Side-chain swaps in a minibinder against an archaeal tRNA-5-methyluridine(54) 2-sulfurtransferase

Target sequence: MTTKCRKCSTPAIIYQPYSGLHLCKKHFFEDVERKAKLTMRQRYPVKKNDVIAVAFSGGKDSSVALLLMHKIFGDRPDIRIVAITIDEGIDGYRNFSIERTREMTAQLGIEHIVKSFKDEYGKSMDELVTEKKMVENRYSDDKKEVGPCSYCGVLRKKILNKTARDIGATKLIIGHNLDDEAQTIMLNHFRGDVERMVRFSAANELDGFIVRVKPLRKIPEKEVALYAYLNDLPMELTACPHSFGALRKEVRRLLNGFEVNHPGTKYSLVRGFDTMVPLISEALNVSDMKNCQICGEPCNDDVCQACKMLEKKAVE

Starting minibinder, the first template: MDEKLEFLARILAGLDDDDEDDELTQKIVEAAEEAVENGDDTVDFSGEDSELYREAGIIIINIKRQE

Backbone model:
């Protein structure tokens, strides 16, 4: 009855349809860790004296990403690992997740910086939602309509990037998993925005920007969750009370349904994207991107979206 | 403990974070609770009728995490 691990005689805990492998706990951990190590060595490998900033929200993905950075680089005396947590000021949600993040960084002995919307912008996310009379947009990711989740994400990213620059980070770790990457690729194709996909990938080539690395991008969401569970991570389990657009949810469902009958599709989407980026990036002339005159972040305009959101809404 | 297992079960079932728990999530949690009562270290979802087997592959969940 019990299926054995492909690599040993121990009972398997997971079957991976995309690889055809049954893995025990030990070899599952090694598979997850191997995929993260491989990603960290490709394109922008970690160098001597690197400062690795980890975007650490306390959710499953960011917690696994932080643990993996600790396991891979934590015994390197020349490597500094710094967890960065952004407190949006969402009552009932963020207070508990901040405590979870502190618990984890204390357990691992990792330097931890917490920044808040209130300190950086003068207003919490809850205050911004109320002040701007935002409504949940369940049915549109139209760029003319900005829901609370998209607004929050832009502002959080700005603080994250600034904090990472201020500490001299040479790498910024983002906890996007395989499912997140595949969903973003499909979403951009549905929108017809191939140029944004290419420009997003090319952001690491721009002078003055911290190289972003996604150690989980080859690890399925279900396996990230299983890894977090089996390591008993002190992670945040509740969802943000501010909703996100319905189009991404539809893409997620479509992709999951297709993957069940066509294992490996998520990997194929990511591989196809990675192949296409260098083929078309030169033709799109991405070197013409500007830096925001207010914050210095890359953007298509003289002022980035975050600064526009804050200045246009803060006029009194 | 049970909260982390339910969180995992929801993800294995493919639920969005604002979805209500479905039957598959409940079955995963119940099977794990039964295994604990029986003194088992793992839960085996590889049975022919398991929705988890059909949707997520064969999964044996280790209940005894870091001992």

All structures and effects on binding described here were computed, not measured.

(1) The I11V swap left predicted binding essentially unchanged. In the binder's first helix, Ile11 lay against target Lys60, Glu221, Lys222 and Ala225, and valine reached the same residues. The extra methylene of isoleucine thus appeared dispensable. The template was kept.

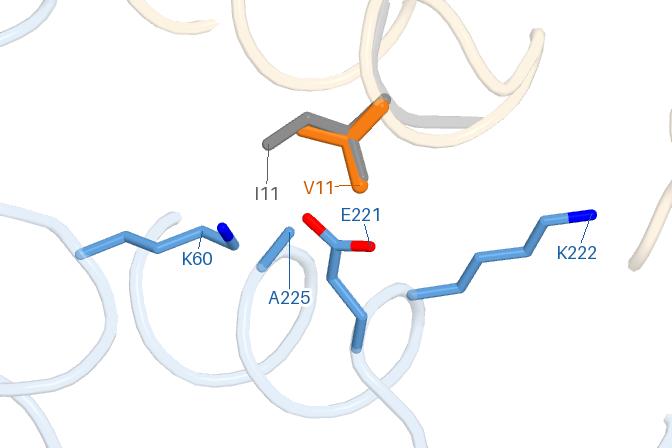
I11V beside target Lys60, Glu221, Lys222 and Ala225, with the old side chain in gray, the new one in orange and target residues in blue. Only one of the repeated predictions is pictured each time, with dashes for its possible hydrogen bonds; a bond that most other predictions lack is treated as absent in the text.

(2) The K4R variant was predicted to bind about as well as the template and was not adopted. Lys4, also in the first helix, rested on target Tyr229, formed a salt bridge with Asp232 and hydrogen-bonded to the backbone of Asp232 and Leu233. Arginine kept the salt bridge and the tyrosine contact but bonded to the backbone of Tyr229 instead, apparently an even exchange.

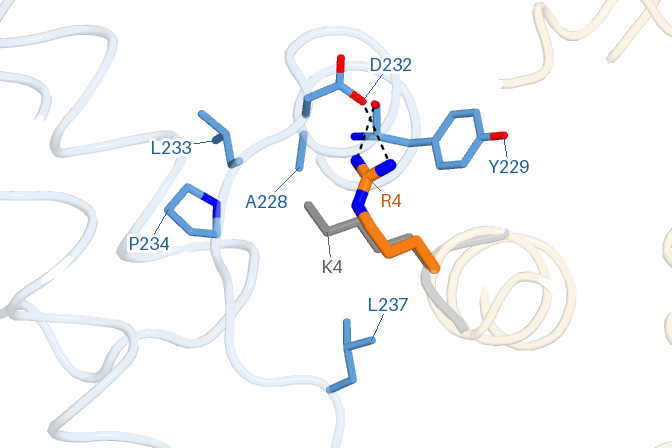
K4R with target Ala228, Tyr229, Asp232, Leu233, Pro234 and Leu237.

(3) With L8Y, predicted binding was about the same, and the template stood. Binder Leu8 sat on a hydrophobic stretch of target helix formed by Ala225, Leu226 and Tyr229. Tyrosine covered the same patch, which suggested room for an aromatic ring. Elsewhere contacts were reshuffled, with binder Ile60 replacing Ile59 against target Ile14 and losing its backbone hydrogen bond to Ile13.

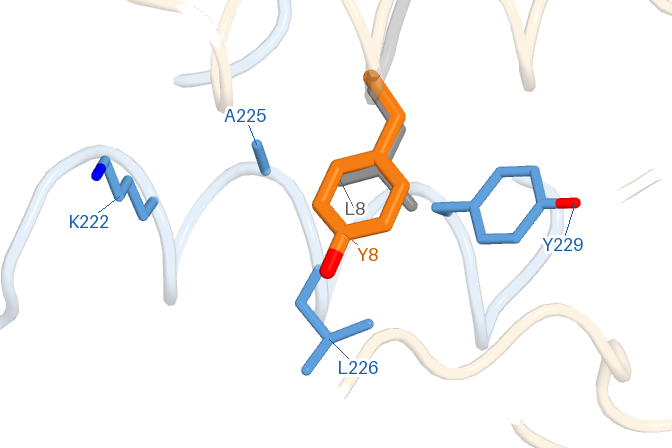
L8Y with target Lys222, Ala225, Leu226 and Tyr229.

(4) L15D was predicted to bind worse and was discarded. Leu15, in the loop after the first helix, hydrogen-bonded through its backbone to target Arg252, whereas aspartate made no lasting contact. Binder Gly14 also lost its bond to Arg252, Asp17 its contact with target Ala239, and Asp18 its salt bridge with target Lys249. An added negative charge beside a run of aspartates may have unsettled the loop.

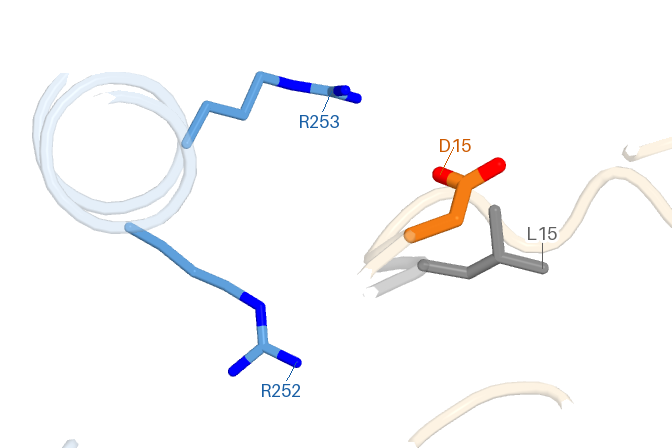
L15D with target Arg252 and Arg253.

(5) The L5E variant was expected to be a much weaker binder and was dropped. Leu5, in the first helix, leaned on target Tyr229. Glutamate kept that contact and even added a hydrogen bond to the tyrosine. The bond probably could not repay the cost of replacing a nonpolar side chain with a charge next to a hydrophobic patch.

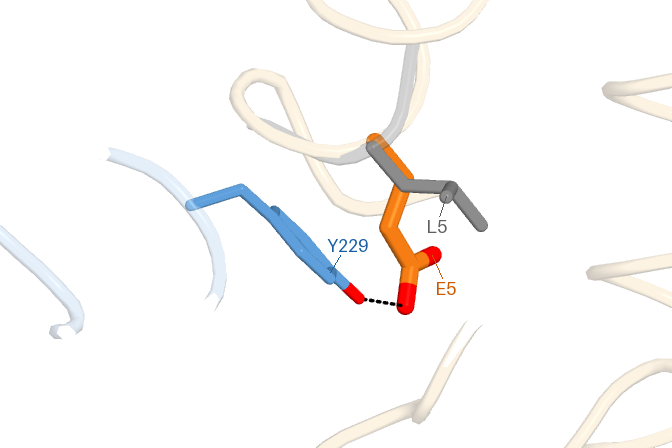
L5E with target Tyr229.

(6) E55R improved predicted binding, and this variant became the template. In the binder's third helix, both glutamate and arginine only grazed target Lys222 and Val260. Nearby, binder Ile59 gained contacts with target Ala12 and Ile13, while Ile60 left Ala12. No direct contact of the arginine explained the gain, although reversing a charge on this very acidic binder may have helped the helix settle.

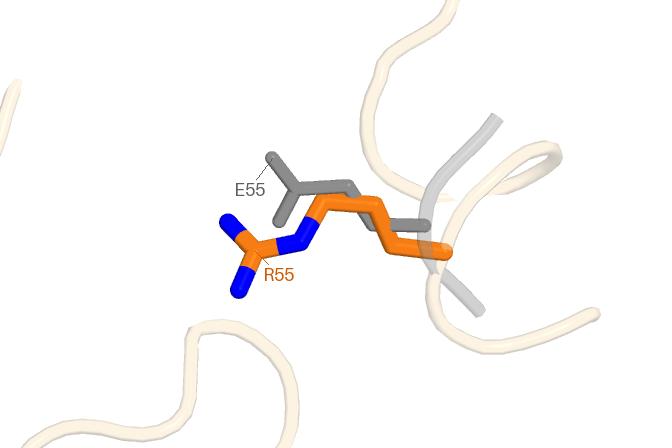
E55R, with no target residue close enough to be drawn.

(7) Predicted binding was reduced by L52M, which was not kept. Neither leucine nor methionine at this third-helix position touched the target consistently. Binder Arg65 gained a hydrogen bond and side-chain contact with target Tyr229, so the interface offered no explanation for the decline.

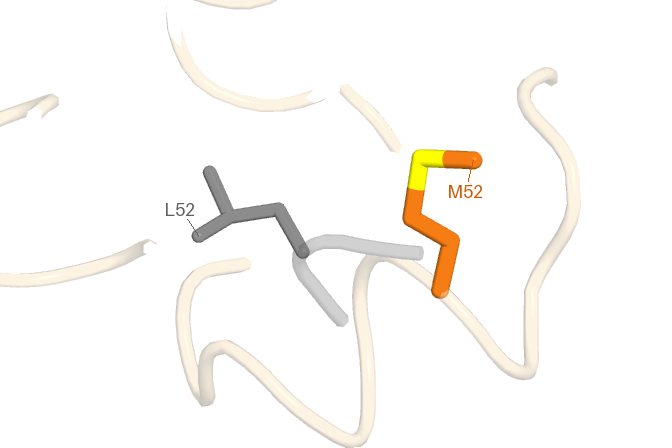
L52M, with the old binder laid onto the new pose and no target residue close enough to be drawn.

(8) K4R, now made on the E55R template, was predicted to bind worse, and lysine was retained. Arginine again contacted target Tyr229 and formed the salt bridge with Asp232. This time, however, it lost the backbone hydrogen bonds to target Asp232 and Leu233 without finding a replacement. Together with variant 2, this suggested that bonding to the target backbone mattered in addition to positive charge.

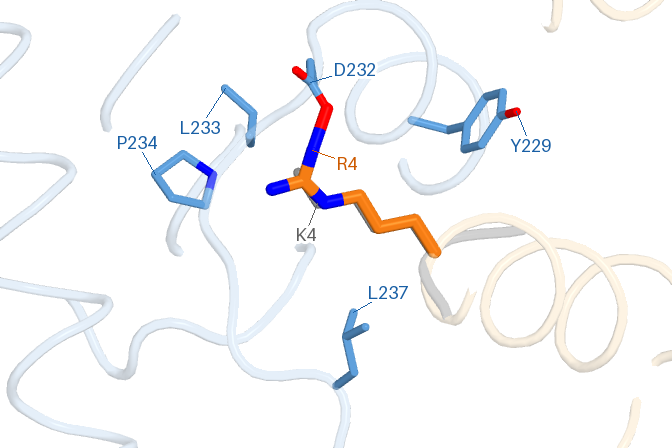
K4R with target Tyr229, Asp232, Leu233, Pro234 and Leu237.

(9) The F7Y swap gave a weaker predicted binder and was set aside. Phe7, in the first helix, nestled against target Lys60, Met235 and Leu237, as did tyrosine. The unchanged contacts did not account for the loss, but the added hydroxyl may have been poorly accommodated in these largely nonpolar surroundings.

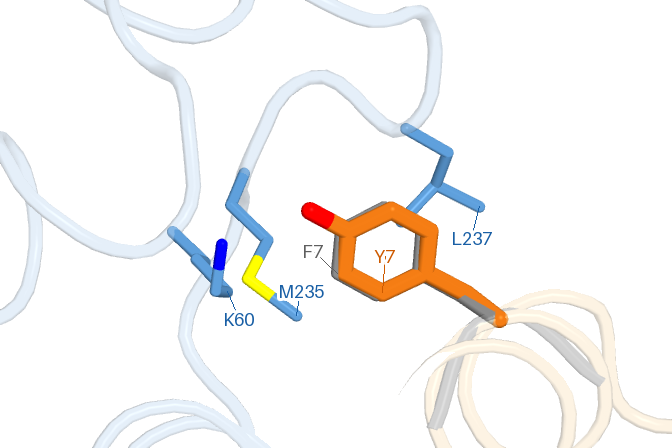
F7Y with target Lys60, Met235 and Leu237.

(10) Q66L was predicted to bind worse and was not carried forward. Gln66, at the end of the third helix, had no persistent target contact in the template, and leucine only brushed target Asp232. Binder Ile59 gained contact with target Tyr15, and Arg65 with target Tyr229 and Leu230, to no net benefit. A hydrophobic side chain was perhaps ill suited to an exposed spot near a carboxylate.

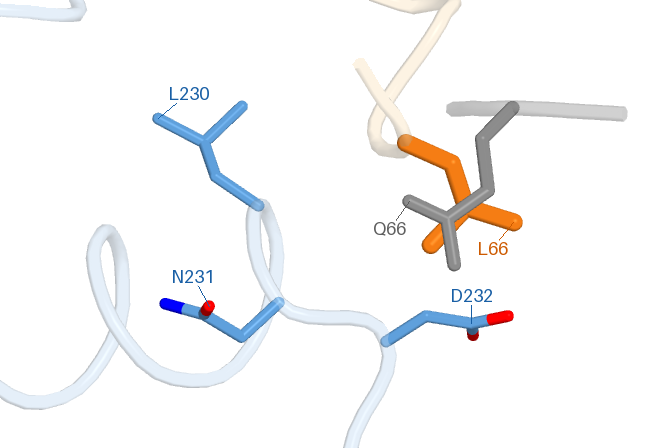
Q66L with target Leu230, Asn231 and Asp232.

(11) For A56W, predicted binding was reduced, and alanine stayed. Ala56, in the third helix, made only glancing contact with target Tyr15 and Lys222. Tryptophan pressed against Lys222, and binder Arg55 came to rest on target Val260. These added contacts did not explain the outcome; the bulky ring may have disturbed the seating of the helix.

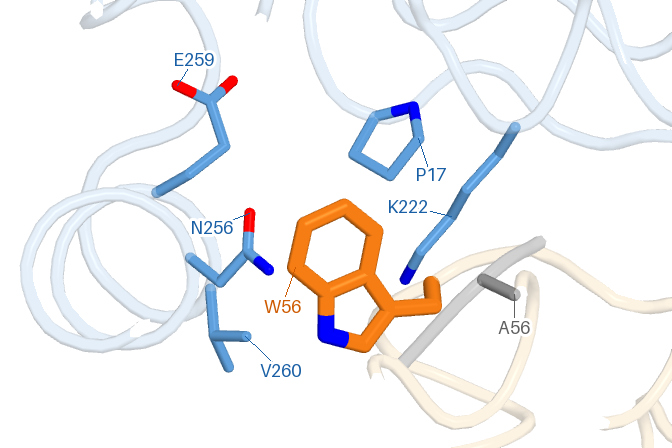
A56W with target Pro17, Lys222, Asn256, Glu259 and Val260.

(12) The I58V variant was predicted to bind far worse and was discarded. In the template, Ile58 of the third helix spanned target Ile14, on a strand, and Leu226, on a helix. Valine held neither contact. In contrast to position 11, this site seemed to need the full length of isoleucine to reach its hydrophobic partners.

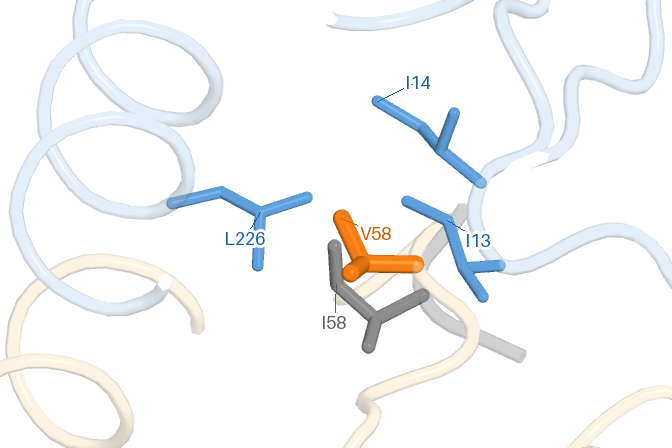
I58V with target Ile13, Ile14 and Leu226.

(13) D16I greatly reduced predicted binding and was also dropped. Binder Asp16, in the loop, lay against target Lys249 and formed salt bridges with Arg252 and Arg253. Isoleucine still touched Lys249 and Arg252 but could not pair with their charges, the likely cause of the loss. New contacts from binder Ile59 to target Tyr15 and His22, and from Arg65 to target Tyr229, did not compensate.

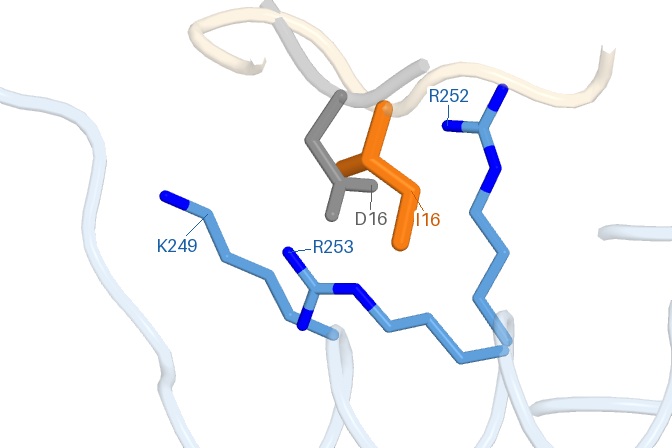
D16I with target Lys249, Arg252 and Arg253.

(14) With L8Q, the design was expected to be a far weaker binder, so leucine remained. Leu8 had covered target Ala225, Leu226 and Tyr229, but the glutamine variant could not be placed on the target reliably. Since tyrosine had been tolerated, the position probably required a large nonpolar surface, which a polar amide could not supply.

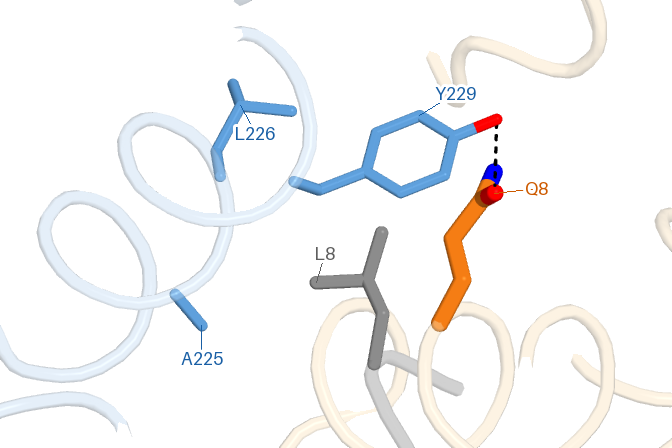
L8Q with target Ala225, Leu226 and Tyr229.

(15) L15E was predicted to bind much worse, leaving the template unchanged. The backbone hydrogen bond from position 15 to target Arg252 gave way to a marginal contact. Binder Asp16 also lost contact with target Lys249, and Ile59 with target Ala12. Both acidic replacements had now broken the same bond despite the basic target surface nearby, suggesting that leucine helped hold the loop in shape.

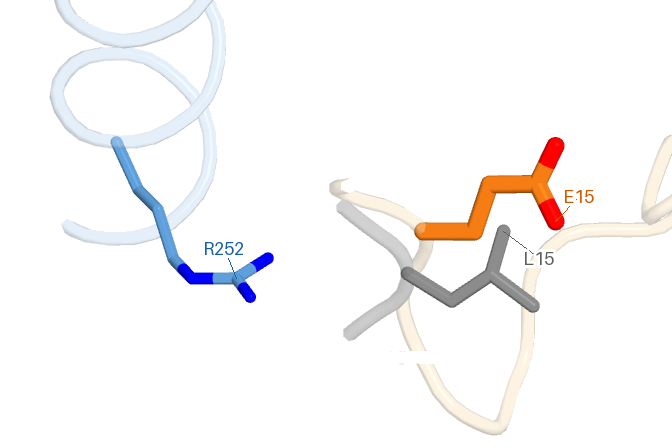
L15E with target Arg252.

(16) E67Q greatly improved predicted binding and was adopted. Glu67, the binder's C-terminal residue, had no stable target contact, whereas glutamine hydrogen-bonded to target Tyr229. The pose also shifted: binder Asp2 gained a hydrogen bond to Tyr229, and Asp41 met target Met1 and bonded to its backbone. Binder Lys4 lost its bond to the backbone of target Asp232, Asp18 its salt bridge with target Lys249, and Gly57 its backbone bond with target Tyr15. Removing a negative charge may have eased the approach to a surface bearing Asp232, but the gain could not be assigned to the new glutamine bond alone.

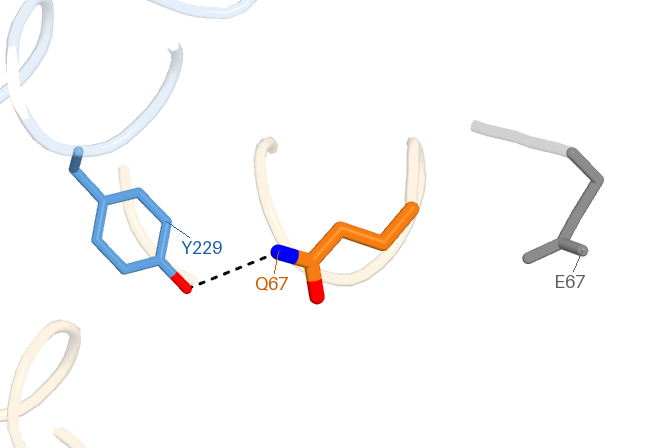
E67Q with target Tyr229, the old binder being laid onto the new pose.

The best design overall carried E55R and E67Q. It was predicted to bind far better than the starting minibinder, and its interface was modelled with confidence.

Final sequence: MDEKLEFLARILAGLDDDDEDDELTQKIVEAAEEAVENGDDTVDFSGEDSELYRRAGIIIINIKRQQ

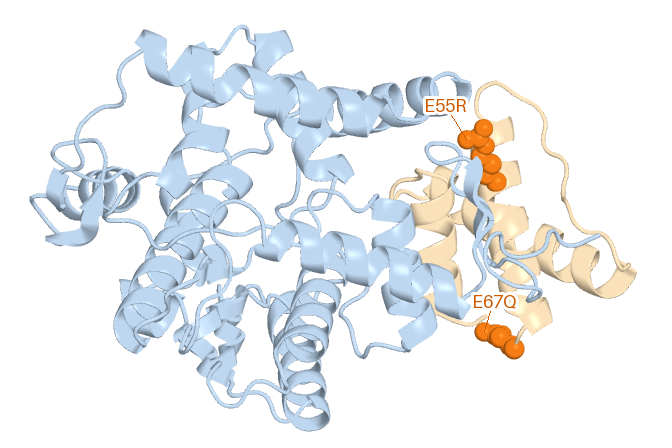
The whole final complex, with the target in pale blue, the binder in pale orange and the side chains that differ from the start as orange spheres.

The predictions favored a nonpolar face on the binder's first helix, set against target Ala225, Leu226 and Tyr229 and the neighboring Met235 and Leu237. This meant leucine at position 5, phenylalanine at 7, leucine or tyrosine at 8, and isoleucine or valine at 11. At the edge of this patch, lysine at position 4 was preferred for pairing with target Asp232 and bonding to the adjacent backbone. In the loop, the models favored Leu15, with its backbone bonded to target Arg252, and an acidic residue at 16 facing the basic helix.

On the third helix, isoleucine at 58 was strongly preferred to valine, although in the final pose it was Ile59 that spanned target Ile14 and Leu226, with Ile63 against target Ile13, Leu226 and Tyr229. Arginine at 55, which finally bonded to the backbone of target Val260, and glutamine at 67, bonded to target Tyr229, were both favored over glutamate. The predictions argued most strongly against glutamate at 5, glutamine at 8, acidic residues at 15, loss of the charge at 16 and shortening of Ile58. Tyr7, Met52, Trp56 and Leu66 in the binder were also disfavored, and added contacts alone were no guide to better predicted binding.